# Designing a minibinder against a tail tube GTA-gp10-like protein

The target was a tail tube GTA-gp10-like protein from Hyphomicrobiales.

Target sequence: MPTLDLRFPGVLNSREMLVAEAIHARAWHAIGDDLGLVGDEAEQAKARLGGIVVRLLANGPRSMGDLTTAAIQTFREANPTGVTGR

Starting minibinder: SALRDEFLELREAKSKKELRRLAKEIIKKYSPKEIKEGAKKIGKEYEKKFLKQGNEDGAFVVRNFMNRVGGNMEDVEEILMDVAFFLALVM

The two are predicted to dock like this:
């Protein structure tokens, strides 16, 4: 029945949201300065990373380290020059 | 708005304990209805922003947040916790 390859939004509970925030912060710390983005462009990139983290976490249990690494790699594959191009 | 500014302050909390304390202060000032409507309003604000930008990942985070707030949450403290976590993912 799902038309998407992702779980429904809102499946995360409060604990999972807290974990998502922690992963996001770790991933952003690792890559954010290298992107050189400011203002709205930085917010767009943070939100893209947030969506990646939420999707990865919703797909099943993985360690925080594995999820952080996967989030960074997924972000870089989608943004190969460090810009929000699609 | 004053409530929106309170939400932004929640995002800046340094611990889960501080976050819950700030949330309780908001509950003293605002009704459950006001808090829920404010949460929906800030969610819609970010949805518009991300759709204009073509930022589907950001829109997905907004959708996750809006489903939690709009569906079944009668506990306003948990709504405020969700607001803080949402803002941390998109700000």
């Amino acid at each position: 029945m799902p038309t998407l390859d992702l779980r429904f939004p809102g499946v995360l509970n409060s604990r999972e949201m807290l974990v998502a925030e922690a992963i996001h912060a770790r991933a952003w710390h690792a890559i954010g300065d290298d992107l050189g983005l400011v203002g709205d462009e930085a917010e767009q990139a943070k939100a893209r990373l947030g969506g990646i983290v939420v999707r990865l976490l919703a797909n099943g249990p993985r360690s925080m380290g594995d999820l952080t690494t996967a989030a960074i790699q997924t972000f870089r594959e989608a943004n190969p020059t460090g810009v929000t191009g699609r | 708005s004053a409530l929106r500014d309170e939400f932004l302050e929640l995002r800046e909390a340094k611990s889960k304990k501080e976050l819950r304390r700030l949330a309780k202060e908001i509950i003293k000032k605002y009704s459950p209805k006001e808090i829920k409507e404010g949460a929906k309003k800030i969610g819609k604000e970010y949805e518009k922003k991300f759709l204009k930008q073509g930022n589907e990942d950001g829109a997905f985070v907004v959708r996750n947040f809006m489903n939690r707030v709009g569906g079944n949450m009668e506990d306003v403290e948990e709504i405020l916790m969700d607001v803080a976590f949402f803002l941390a993912l998109v700000m």

All structures and binding effects described here are computational predictions, not measurements.

## N55D/A88Q/L89M

In the starting design, which was the first template, binder loop residue N55 hydrogen-bonded to the backbone of target Q44 and lay against R48. On helix 5, A88 touched target E21, while L89 met A20 and H24.

The combination was predicted to be strongly deleterious. The variant could not be placed reliably on the target, so no substitution could be singled out.

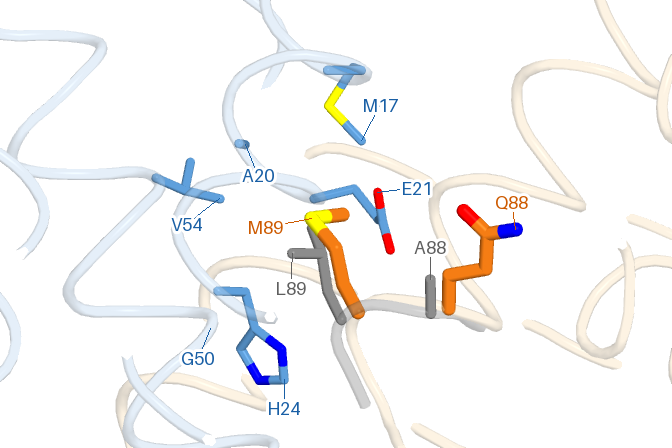
L89M and A88Q near target A20, E21 and H24, overlaid on the template's pose, with old side chains gray, new ones orange and target residues blue. Each close-up shows one of several predicted models, with close polar atoms joined by dashes; the text counts only contacts that most of the models share.

## N55S/E56P

This variant changed N55, the partner of target Q44 and R48, together with E56, which only grazed target R55 from helix 4.

Again the prediction was strongly deleterious, and the binding mode was uncertain. Serine may be too short to replace asparagine's hydrogen bond, or proline may have disturbed the start of the helix.

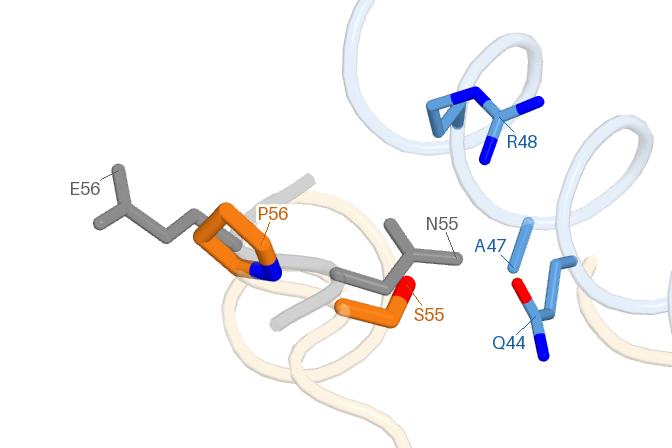
N55S and E56P with target Q44, A47 and R48.

## N64Q/F85P

N64, on binder helix 4, made only faint contact with the target's G10–L12 loop, M17 and V54. F85, on helix 5, rested against target M17 and L18.

The pair was predicted to be beneficial and became the template. Q64 hydrogen-bonded to the backbone of target G10 and L12 and touched V11 and V54, probably helped by its extra length. P85 kept phenylalanine's partners and added E21, while binder K16 reached target L18. Either substitution could have driven the gain.

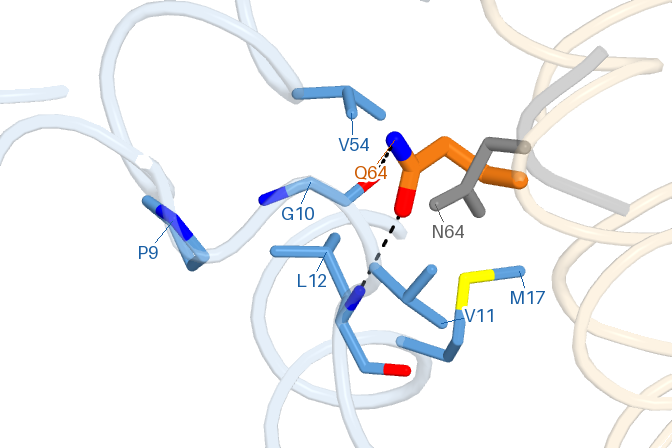
N64Q beside target G10, V11, L12 and V54.

## M81I/P85L

Both positions lie on helix 5, where M81 had no lasting contact with the target and P85 touched target M17, L18 and E21.

Together the substitutions were predicted to be deleterious. L85 kept the same partners, and I81 stayed clear of the target. Binder contacts with target V11 and A20 disappeared and binder R11 approached the like-charged target K46, hinting at a small shift in fit.

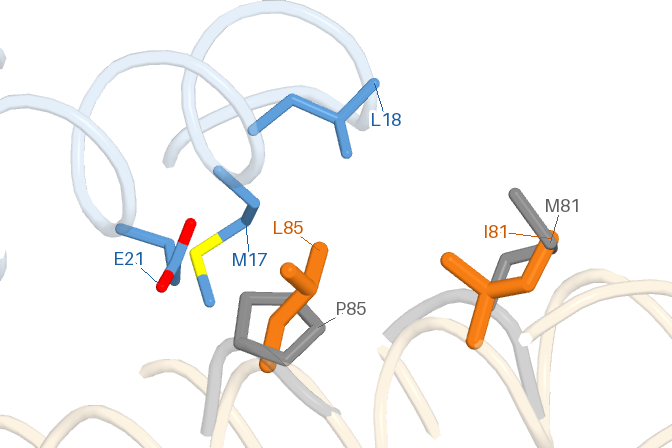
P85L and M81I with target M17, L18 and E21.

## E78L/M91R

E78, on helix 5, only brushed target S14. The binder's last residue, M91, made a backbone hydrogen bond to target K46.

A strongly deleterious effect was predicted. L78 remained marginal, while R91 lost the hydrogen bond and merely skimmed target E43. Helix 4 also lost contacts with target G50 and V11. A positive side chain near K46 may have been unfavorable, though it was not tested alone.

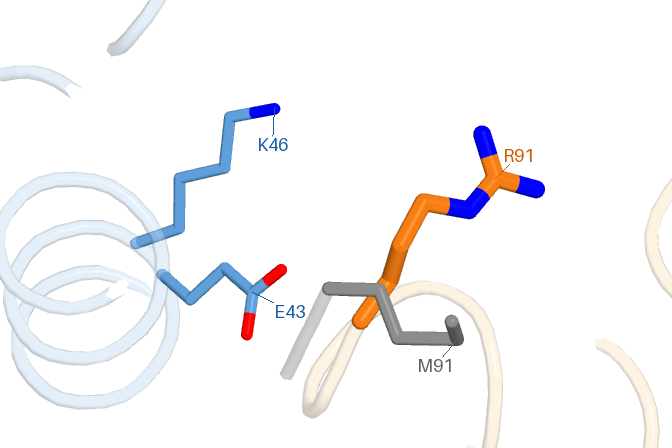
M91R near target E43 and K46.

## V61N/Q64L

On helix 4, V61 sat against target G50, and Q64 hydrogen-bonded to the backbone of target G10 and L12.

This variant was predicted to be strongly deleterious, and no dependable complex emerged. Leucine's side chain cannot form hydrogen bonds, and asparagine brings a polar group to a nonpolar contact, so either could have been costly.

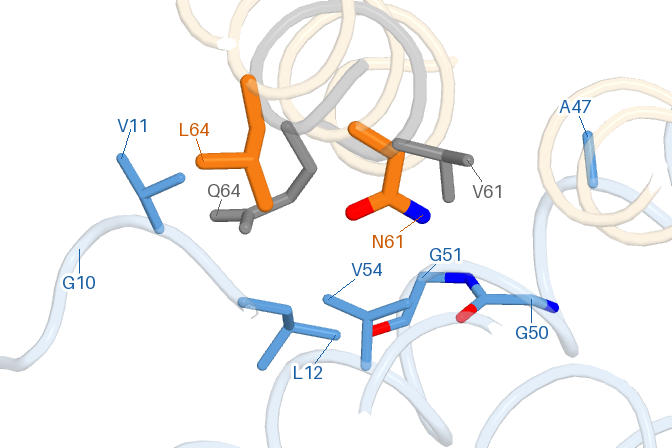
Q64L and V61N overlaid on the template's pose, near target G10, L12 and G50.

## Q53N/D57E/M81I

Q53, on helix 3, touched target Q44. D57, on helix 4, lay against target R48 and formed a salt bridge with R55, while M81 had no steady partner.

The three together were predicted to be strongly deleterious. N53 still touched Q44 and I81 remained unengaged, but E57 moved its salt bridge to R48, and binder F60 also lost R55. The shorter aspartate may be better placed to hold that arginine, although the other substitutions cloud the comparison.

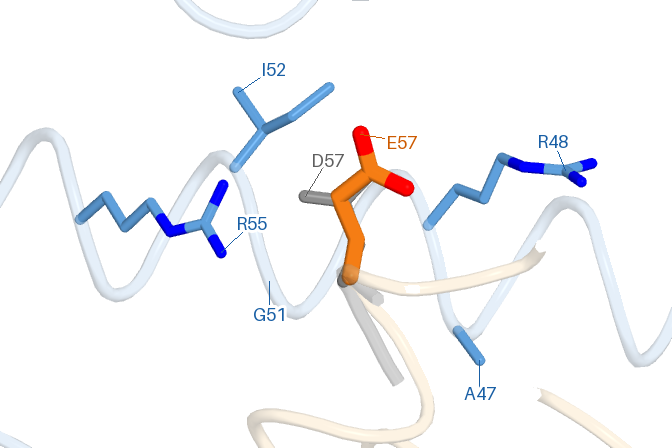
D57E with target R48 and R55.

## R68N

R68, on helix 4, hydrogen-bonded to the backbone of target L12 and lay along N13 and S14.

This single substitution was predicted to be strongly deleterious. N68 preserved the hydrogen bond but lost N13 and S14, and binder Q64 let go of target V11. In this template, the shorter side chain probably left that stretch of the target poorly covered.

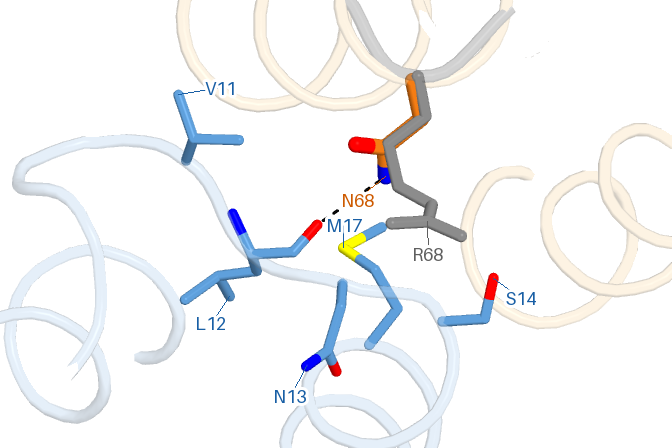
R68N beside target L12, N13 and S14.

## A84K

A84, on helix 5, was barely within reach of target E21.

Lysine here was predicted to be beneficial and was carried forward. K84 formed a salt bridge with E21, and binder E78 gained a hydrogen bond to target S14. A long, positive side chain likely reached an acid that alanine could not use.

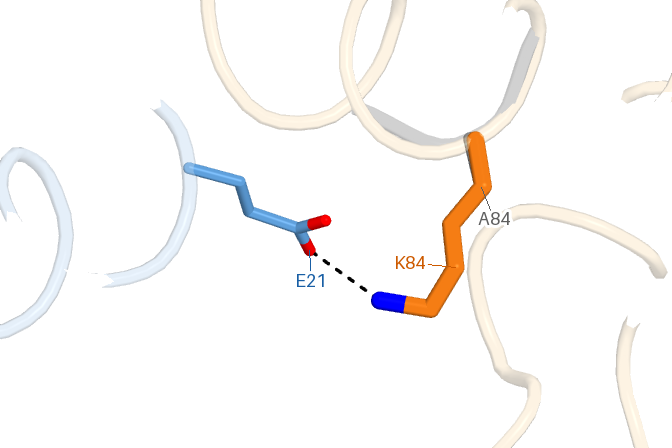
A84K next to target E21.

## V61A

Binder V61 rested on target G50, where the absence of a side chain leaves the helix surface exposed.

Trimming it to alanine was predicted to be strongly deleterious. A61 touched target V54 instead, and binder D57 picked up G51 and I52. Valine's bulk probably filled the space over the glycine in a way that these new contacts could not replace.

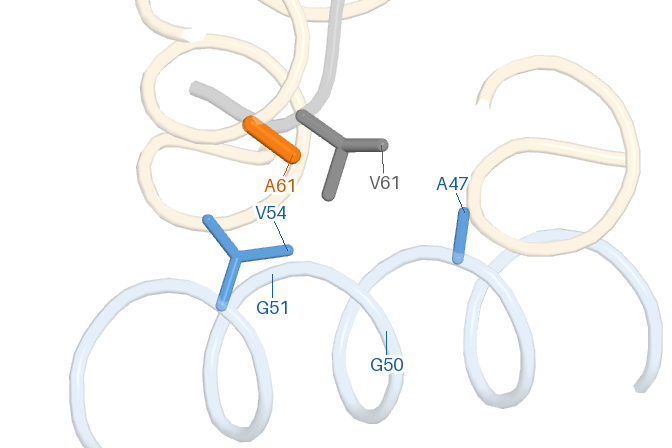
V61A with target G50, G51 and V54.

## F60D/Q64L/L89S

Binder F60 lay against target V54 and R55, Q64 hydrogen-bonded to the G10–L12 loop, and L89 touched target A20 and H24.

The prediction was strongly deleterious, with no trustworthy placement on the target. Replacing two hydrophobic residues and a hydrogen-bonding amide at once may have weakened several anchors.

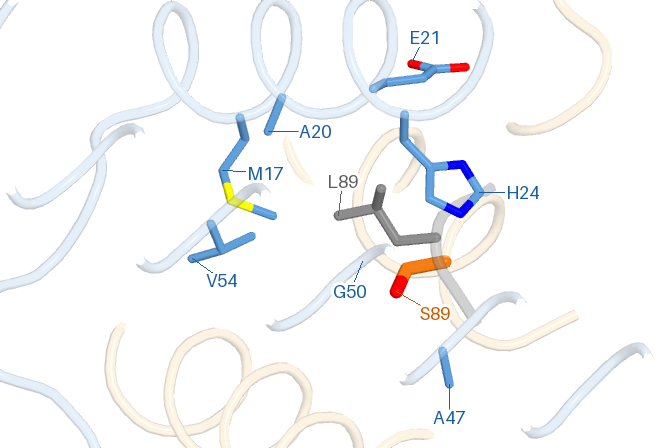
L89S overlaid on the template's pose, near target A20 and H24.

## R63W/P85K

R63, on helix 4, had no persistent target contact, while P85 touched target M17, L18 and E21.

The pair was predicted to be neutral, and the template was retained. W63 reached target V11, and K85 kept M17 and L18 but not E21. Binder D82 lost a hydrogen bond to target S14. Gains and losses may have canceled, or both sites may simply be tolerant.

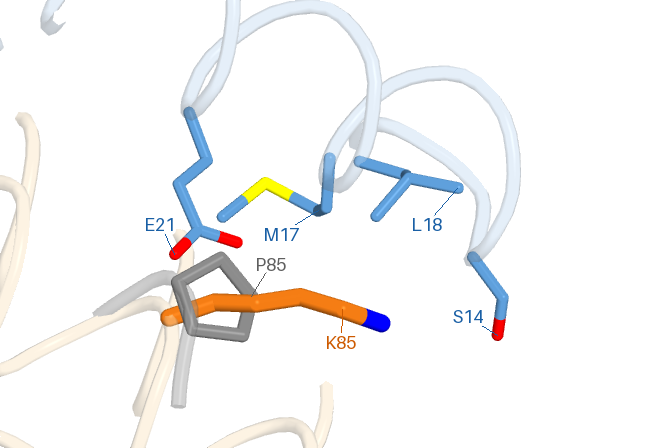
P85K with target M17, L18 and E21.

## F60I

The aromatic ring of F60, on helix 4, contacted target V54 and R55.

Isoleucine was predicted to be beneficial and joined the template. I60 kept R55 but lost steady contact with V54. Binder Q64 traded its G10 hydrogen bond and V54 contact for packing against target L12 and M17, and L89 reached target E21. The smaller hydrophobe may have let the helices settle differently, though the contacts offer no clear explanation.

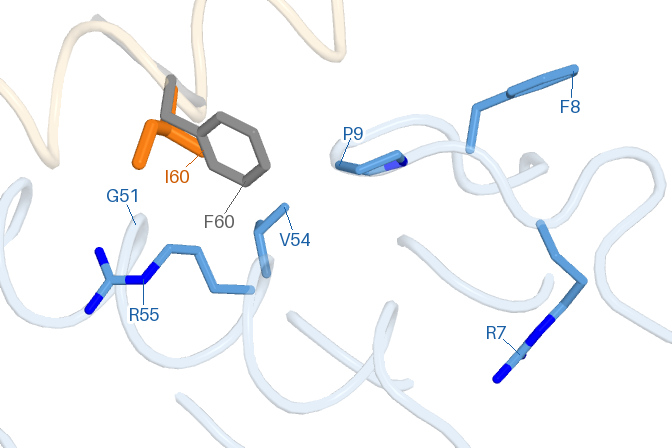
F60I near target V54 and R55.

## G71A

G71, in the loop after binder helix 4, had no regular contact with the target.

Adding a methyl group was predicted to be deleterious. A71 also stayed away, yet Q64 swung back toward target G10 and V54, and L89 lost target E21. The effect was presumably indirect, perhaps because the loop needs a backbone conformation that glycine adopts more easily.

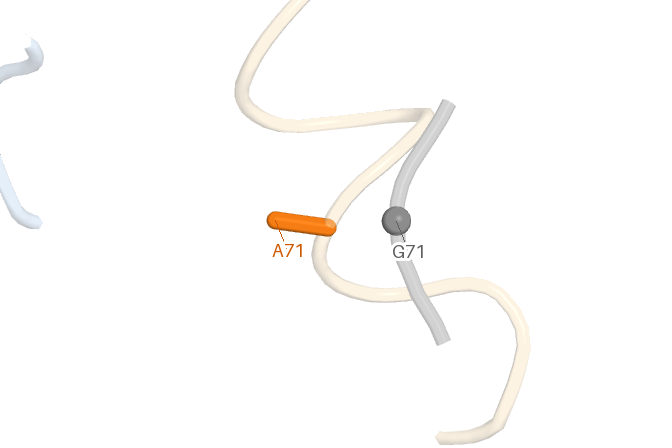
G71A, with no target residue close enough to be drawn.

## F50V/Q64N/R68N

F50, on helix 3, touched target A47. Q64 contacted target V11, L12 and M17, with a hydrogen bond to the L12 backbone, while R68 by now touched only N13.

This combination was predicted to be beneficial and became the template. V50 withdrew from the target, and N64 and N68 both hydrogen-bonded to the L12 backbone. Binder M73 came against target N13 and S14, and binder R11 no longer sat close to target K46.

R68N alone had been strongly deleterious in an earlier prediction. Here M73 may have supplied the coverage missing then, but no one substitution can be credited.

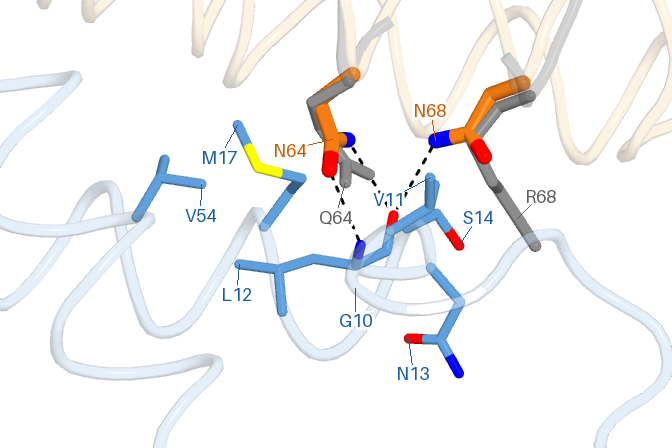
Q64N and R68N beside target V11, L12, N13 and S14.

## G58S

G58, on helix 4, lightly touched target A47 and R48.

Serine was predicted to be deleterious. Although S58 hydrogen-bonded to the A47 backbone, binder V61 slid from target G50 to V54, and P85 lost target E21. Even a small side chain may have crowded the two helices.

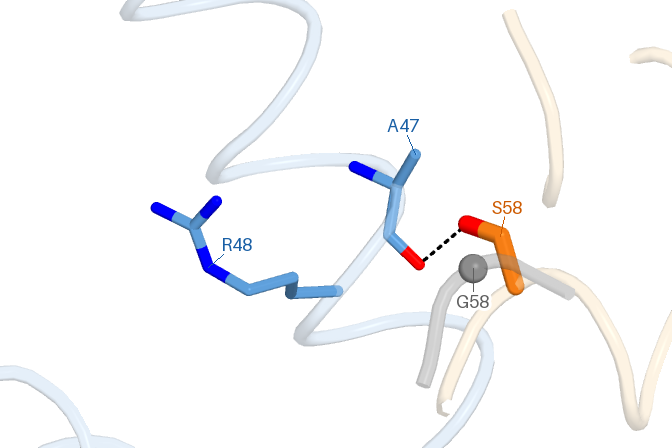
G58S with target A47 and R48.

## What the target wants from a binder

The best design carried F50V/F60I/R68N/A84K/F85P, with position 64 back at asparagine. It was predicted to be a large improvement on the start, with a confidently modelled interface.

Final sequence: SALRDEFLELREAKSKKELRRLAKEIIKKYSPKEIKEGAKKIGKEYEKKVLKQGNEDGAIVVRNFMNNVGGNMEDVEEILMDVKPFLALVM

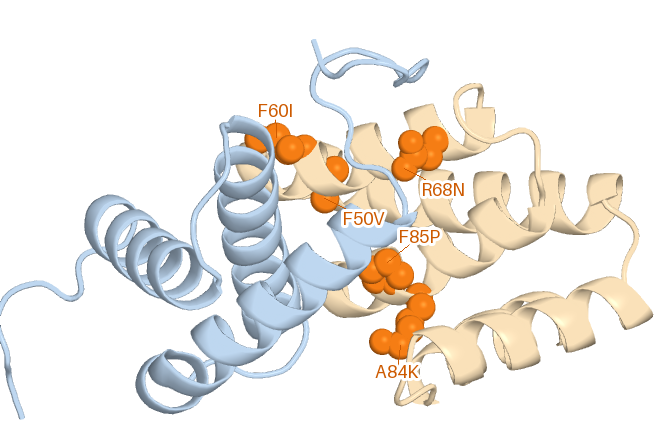
The final complex, with the target pale blue, the binder pale orange and side chains that differ from the start shown as orange spheres.

Along binder helix 4, the predictions favor a close fit: glycine at 58, valine at 61 over target G50, and isoleucine over phenylalanine at 60, against target V54 and R55. Aspartate at 57 paired with target R55. Amides at 64 and 68 suited the L12 backbone, although asparagine at 68 was favored only alongside other changes, with M73 covering target N13 and S14.

On helix 5, they favor lysine at 84 opposite target E21. Proline at 85 and leucine at 89 covered the surface from target M17 to H24, with some apparent latitude at 85. Toward the edges, binder K49 paired with target E43, while N55 and M91 hydrogen-bonded to Q44 and K46.

The predictions argue against shrinking V61 or adding a side chain at G58 or G71. Replacing N55, D57, L89 or M91, or putting leucine at 64, also fared poorly, but these were tried only in combinations and are less certain warnings.